Q: The target is an EfeO-type cupredoxin-like domain-containing protein from Candidatus Collierbacteria: MIKRIILTSIVSLILAGCTPQAPSIATPGLPETGAVAGQPTQSQFSIKMAGYAYFPDSLTVSPSTTISITNDDFVFHTITSDDGEFDSGKVQPGIPGSVTAPNRSGRFPYHCISHQDMKGVIIVE

The starting nanobody, numbered sequentially along its chain, is: QVQLQQSGGGLVQAGGSLRLSCAASGRFPELRSFGWFRQAPGKEREFVGGIDRIYDFTTYADSVRGRFTISRDDAKATVYLQMNSLKPEDTAVYYCATKPYRRGGRPRRPPTIWGQGTQVTVSS

This is the structural model for those sequences.
């Protein structure tokens, strides 16, 4: 007696809740991302602070690029340029920050104001 | 393997005080910083405060600054959260956390180690 076991397509349909939500065809003038007004623009560039270090610790961007910052440590950190070109201010644990890269080409080393061994560089090209 | 065991907590009247404990098992000298976080019902987990054991430096969220104090006892491998002038809005599950710290070599993103959580309830 050959049992015809049809693998239940119903189990595959249960996974439909794990698929990315596909919005309806967008109408003119509606934001497709669902972004809330007043939230920071999602940057293509980010720096994560963790273990008293920057990840990445060298980042190359275009002039005037906005760089998002996250702090995965348990004390505040900063991204403060060595020569005064930019300063994130205190970035508290769990609260996103940002900096804007200079509007000129160059190499811009930075540090944390509280932690002398925390160093990185933003390269503008 | 490091584990964090939390203790303390419970029910307290508004204006009261409580002290939470976070005891590390194993490798305490390799743990540089500890954090305290909390999560109220229906809210995201938020940072409360942290301590850097090397510089004895503390950081506090604005909502708790002046009321909460983080301290440590290295002999007991324990970090404390002293909570004074408690308010109903301090009601939450409190978590301690730490990260391994590596000296030398290229930095690597360390994993976070969490305690099991401790309920604090502040009644009005």
């Amino acid at each position: 007696m050959i049992k015809r076991i049809i693998l239940t397509s119903i189990v595959s349909l249960i996974l439909a809740g794990c698929t990315p939500q596909a919005p309806s065809i967008a109408t003119p003038g509606l934001p497709e991302t669902g972004a809330v007004a007043g939230q920071p623009t999602q940057s293509q560039f980010s720096i994560k602070m963790a273990g008293y270090a920057y990840f990445p610790d060298s980042l190359t961007v275009s002039p005037s690029t906005t760089i998002s910052i996250t702090n995965d440590d348990f004390v505040f950190h900063t991204i403060t340029s060595d020569d005064g070109e930019f300063d994130s201010g205190k970035v508290q644990p769990g609260i996103p920050g940002s900096v804007t890269a200079p509007n000129r080409s160059g190499r811009f080393p930075y540090h944390c104001i509280s932690h002398q061994d925390m160093k990185g560089v933003i390269i503008v090209e | 393997q490091v584990q964090l065991q939390q203790s303390g907590g419970g029910l307290v009247q508004a204006g009261g005080s409580l002290r939470l404990s976070c005891a590390a098992s194993g490798r305490f000298p390799e743990l540089r910083s500890f954090g305290w976080f909390r999560q109220a019902p229906g809210k995201e987990r938020e940072f409360v405060g942290g301590i850097d054991r090397i510089y004895d430096f503390t950081t506090y969220a604005d909502s708790v600054r002046g009321r909460f104090t983080i301290s440590r006892d290295d002999a007991k491998a324990t970090v404390y959260l002293q909570m004074n002038s408690l308010k109903p809005e301090d009601t939450a599950v409190y978590y301690c956390a730490t990260k391994p710290y590596r000296r030398g070599g290229r930095p690597r993103r360390p994993p976070t180690i969490w305690g099991q959580g401790t309920q604090v309830t502040v009644s009005s």

A: All structures and binding outcomes here are computed, not measured.

Q: The first mutant combines R32V in CDR1, I51Y in CDR2 and R109L in CDR3. What do those residues touch, and how does it fare?

A: R32 rests on target Y52, and I51 grazes target F74 and V75. R109 lies against the target's F55 and like-charged K48, and forms a salt bridge with its D72. Predicted affinity is about the same, so the baseline stays. V32 loses steady contact, Y51 remains peripheral, and L109 keeps the packing without either charge interaction. Losses and gains may cancel.

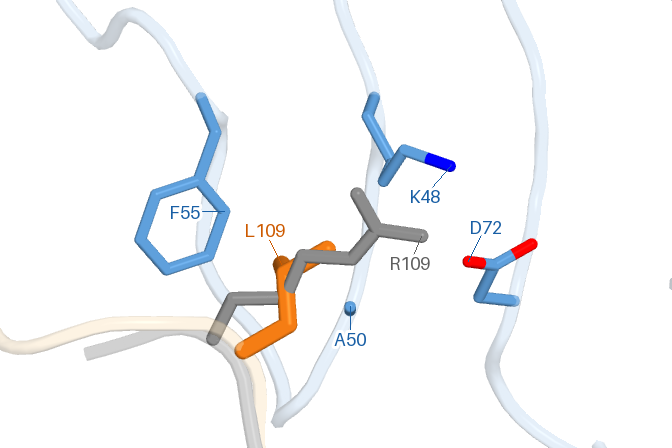
R109L near target K48, F55 and D72, with the old side chain gray, the new one orange and target residues blue. Dashes in these pictures mark polar contacts in a single prediction; the text counts only contacts that most of the models share.

Q: What about T98G in CDR3?

A: T98 only brushes target F74. The mutant scores far below the baseline, with no reliable binding pose. So light a contact doesn't explain that; glycine may loosen the base of the loop.

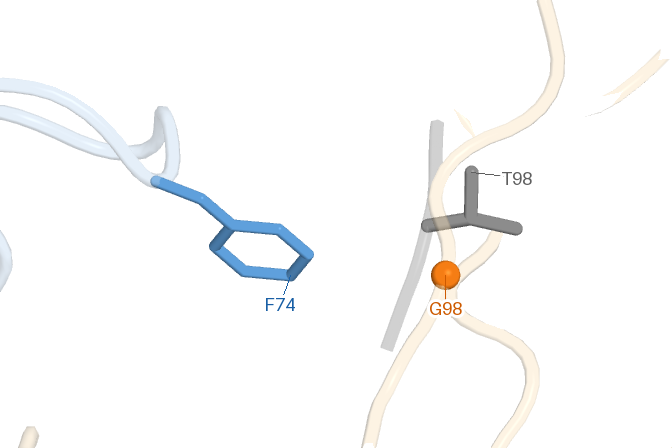
T98G beside target F74.

Q: And G35F, F57W and T112I together?

A: G35 in CDR1 and T112 in CDR3 graze target F74, while F57 in CDR2 lies on target V75 and F76. Predicted affinity is far lower, and no convincing complex forms. Crowding is plausible, since all three residues grow, but no single change can be blamed.

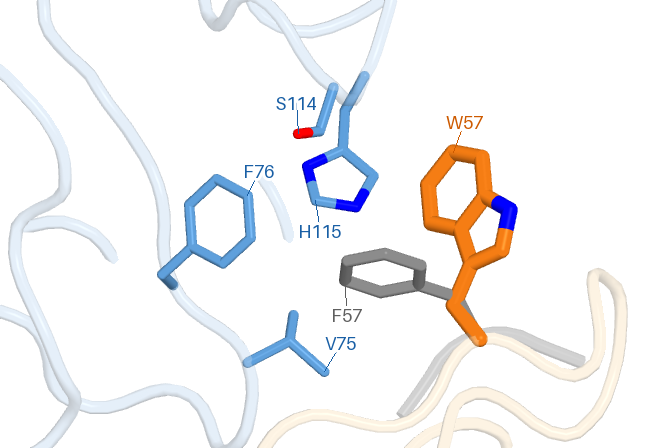
F57W near target V75, F76, S114 and H115.

Q: How about G50F and Y55H in CDR2, with R109Q?

A: G50 skims target F74 and V75, Y55 leans on target H115, and R109 has its salt bridge to target D72. This mutant scores far below the baseline and cannot be placed with confidence. A ring at binder position 50 may not fit, though the other changes could contribute.

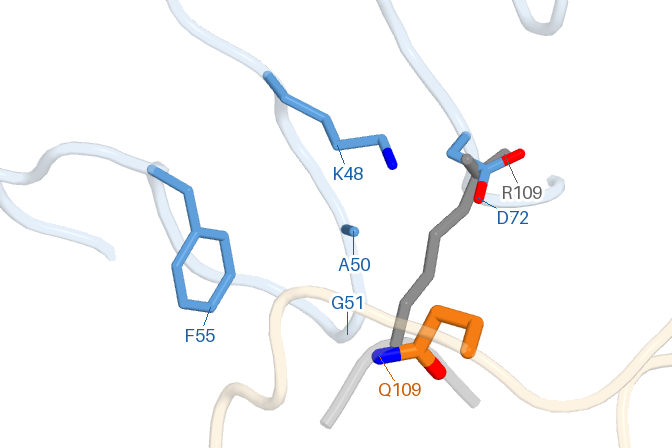
R109Q near target K48, F55 and D72.

Q: What do P100V, P107I and R108E do in CDR3?

A: P100 has no lasting target contact, P107 sits on target F55, and R108 grazes that ring. Predicted affinity is higher, and this becomes the baseline.

E108 lies against target K48 and F55, hydrogen-bonding to K48 through its backbone. V100 still has no steady contact, and I107 only brushes target A50 and F55. Binder R106 gains contact with target F55 and a hydrogen bond to the target's Y54 backbone, while R109 loses its salt bridge. Removing two prolines may let the loop settle along the target's strands, but the credit belongs to the set.

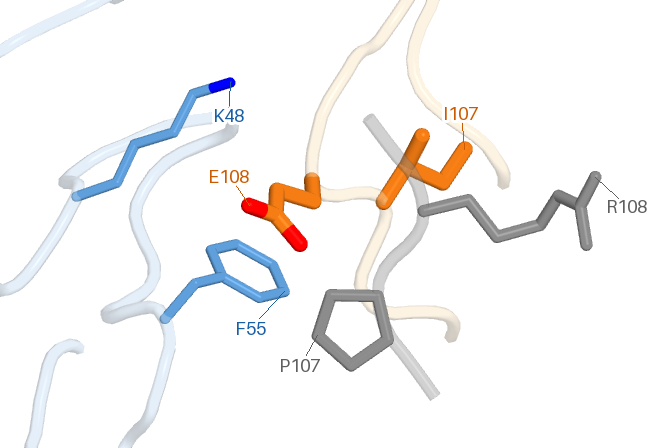
R108E and P107I beside target K48 and F55.

Q: What about R109L alone?

A: R109 now just sits near the like charge of target K48. The mutant scores about level with the baseline, which is retained. The pose shifts: L109 meets target K48 and F55, and binder K99 gains a salt bridge to target D72, but binder T59 stops packing against target V75 and F76. The gains seem to be offset.

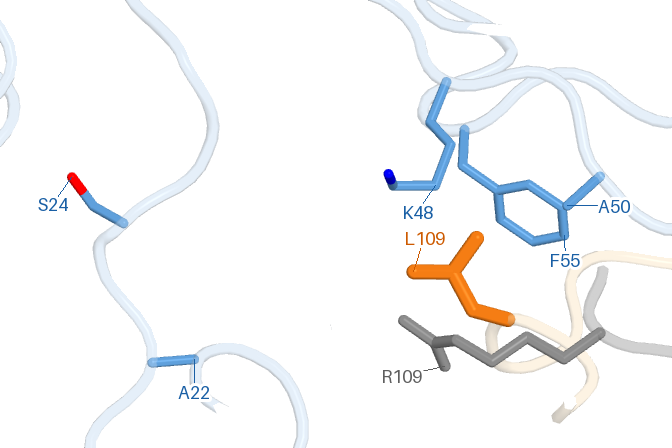
R109L near target K48, A50 and F55.

Q: And S33T in CDR1?

A: S33 lightly touches target Y52 and F74. The mutant scores above the baseline and replaces it. T33 hydrogen-bonds to target Y52. Threonine keeps the hydroxyl and adds a methyl, which may steady it beside the ring.

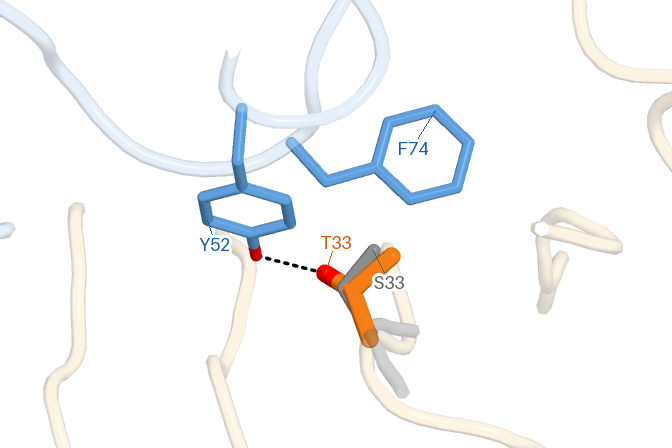
S33T with target Y52 and F74.

Q: What happens with T33E plus D52F in CDR2?

A: T33 has that hydrogen bond, while binder D52 rests against target Y52 and hydrogen-bonds to target H115. Predicted affinity is far lower, with no dependable pose. Two short polar side chains probably fit here better than a longer acid and a bulky ring, though either change could be responsible.

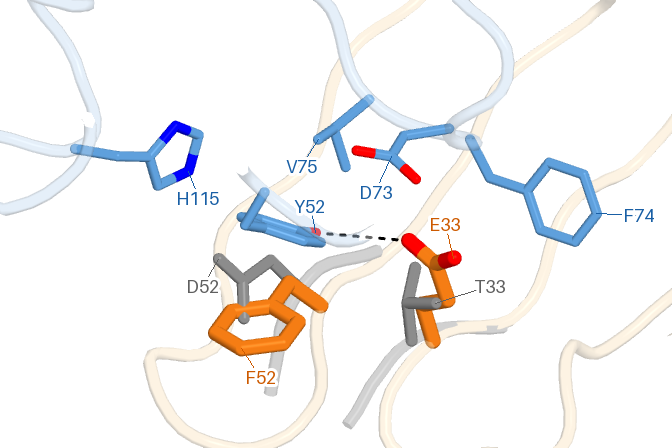
T33E and D52F near target Y52, F74, V75 and H115.

Q: How about F57L with G105E in CDR3?

A: F57 covers target V75, F76, S114 and H115, and G105 has no steady contact. The pair scores above the baseline and is carried forward. L57 only grazes target V75, S114 and H115, and E105 makes no lasting contact, so contacts don't explain the gain. Either change could account for it.

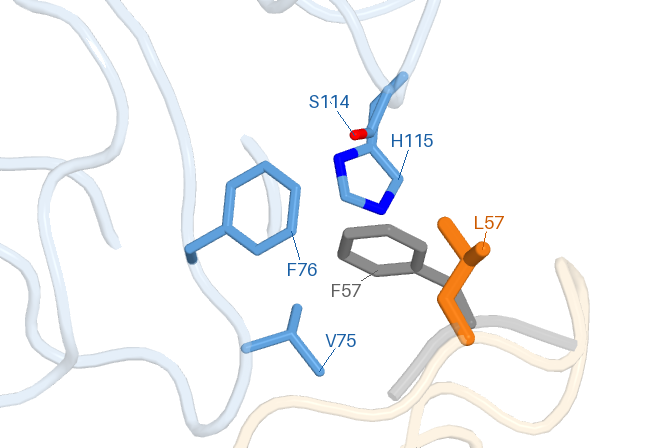
F57L near target V75, F76, S114 and H115.

Q: What of D52N with Y101S and R106S in CDR3?

A: Binder D52 touches target Y52 and V75 and hydrogen-bonds to target H115. Y101 lies on target G51 and Y52. R106 contacts the target's F55, hydrogen-bonds to its Y54 backbone and forms a salt bridge with its D57. The mutant falls far below the baseline, without a credible pose. Losing an aromatic ring and two charges at once probably removes too much support.

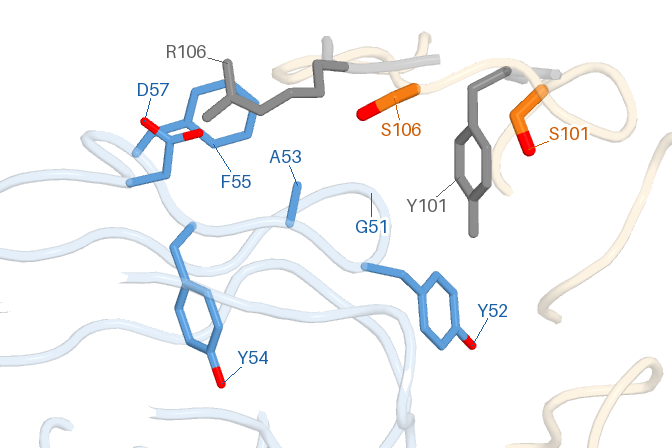
R106S and Y101S near target G51, Y52, Y54, F55 and D57.

Q: And G50A, which adds a single methyl?

A: Binder G50 skims target F74 and V75. Predicted affinity is far lower. A50 presses on target F74 and the pose moves: framework F47 loses that ring, and binder D52 and T59 lose target V75. Even a methyl seems to displace the surrounding packing, consistent with the earlier mutant containing G50F.

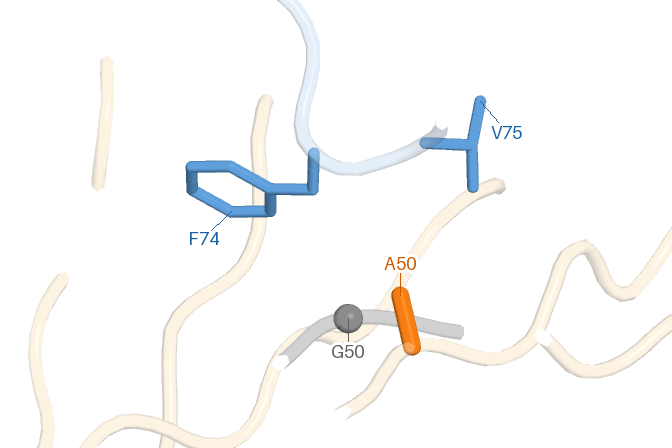
G50A beside target F74 and V75.

Q: What does R106E do?

A: R106 reaches target Y54, F55 and D57. The mutant scores below the baseline. E106 merely brushes target F55, with the salt bridge and hydrogen bond gone. An acid likely suits the neighbourhood of target D57 poorly.

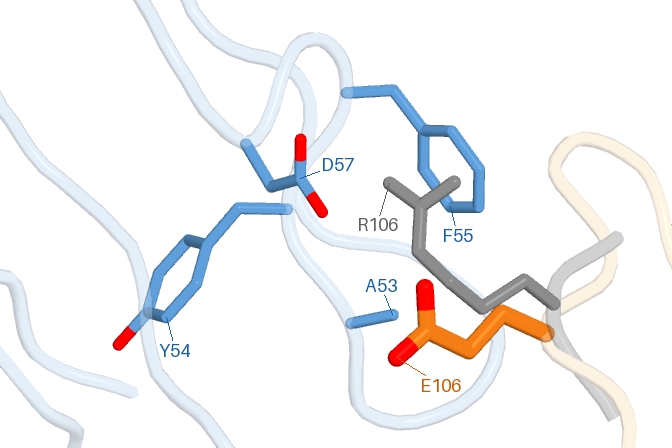
R106E near target Y54, F55 and D57.

Q: And A97W at the base of CDR3?

A: A97 sits against target F74. Predicted affinity drops far below the baseline's, and no trustworthy pose emerges. Tryptophan probably fills the space that the target's ring needs.

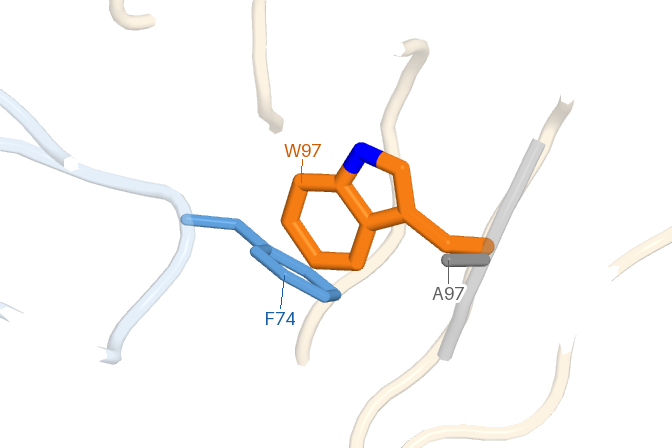
A97W beside target F74.

Q: What about E108Y?

A: E108 lies on target K48 and F55, with its backbone hydrogen bond to K48. Predicted affinity is essentially unchanged, so E108 stays. Y108 keeps all of those contacts, suggesting that backbone placement matters more here than negative charge.

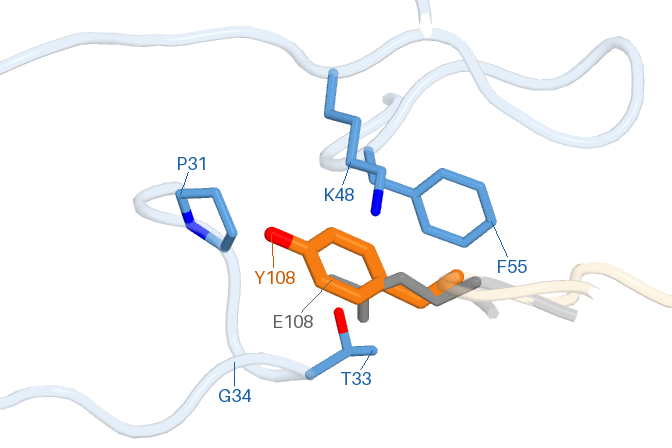
E108Y near target K48 and F55.

Q: And Y55T in CDR2?

A: Binder Y55 leans on target S114 and H115. The mutant scores above the baseline and takes its place. T55 only grazes those residues, while binder T33 gains packing against target Y52. The smaller side chain may let the neighbouring loop settle closer.

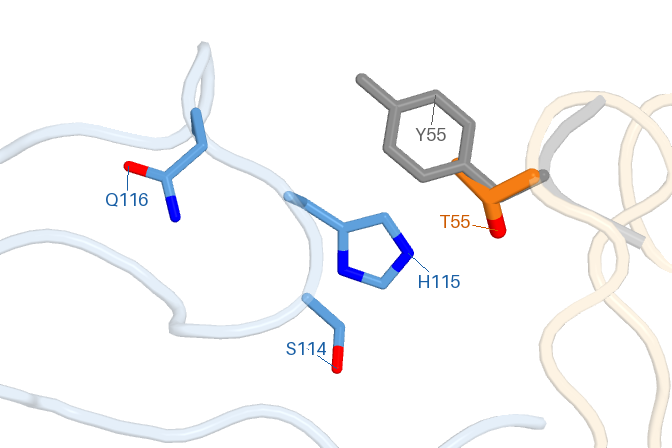
Y55T near target S114, H115 and Q116.

Q: Which design is best overall?

A: That last mutant, which scores far above the start and has a confidently predicted interface. It carries S33T, Y55T, F57L, P100V, G105E, P107I and R108E: QVQLQQSGGGLVQAGGSLRLSCAASGRFPELRTFGWFRQAPGKEREFVGGIDRITDLTTYADSVRGRFTISRDDAKATVYLQMNSLKPEDTAVYYCATKVYRRGERIERPPTIWGQGTQVTVSS

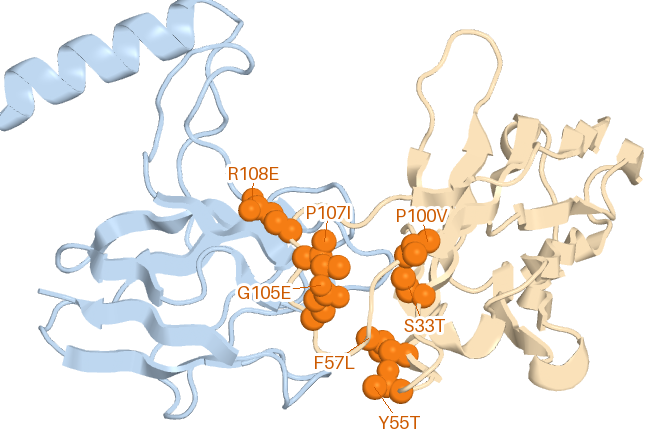
The final complex, target pale blue and binder pale orange, with side chains that differ from the start as orange spheres.

Q: What does this target want from a binder?

A: The predictions favor room for target F74, in a hydrophobic cradle formed by binder F37, F47, A97 and the stem of K99, with glycine kept at binder position 50. Target Y52 is flanked by binder R32, T33, D52 and Y101, with short polar side chains favored at 33 and 52, where the aspartate also hydrogen-bonds to target H115. Binder L57 and T59 cover target V75 and F76, and threonine is preferred to tyrosine at binder position 55.

In CDR3, the predictions favor arginine at 106 facing target D57, K99 hydrogen-bonding to the target's D72 backbone, and a backbone at 108 that meets target K48. Position 108 accepts glutamate or tyrosine, and 109 arginine or leucine. They argue against extra bulk at binder positions 50 and 97, glycine at 98, an acid at 106, and replacing several of the contacts around target Y52 at once.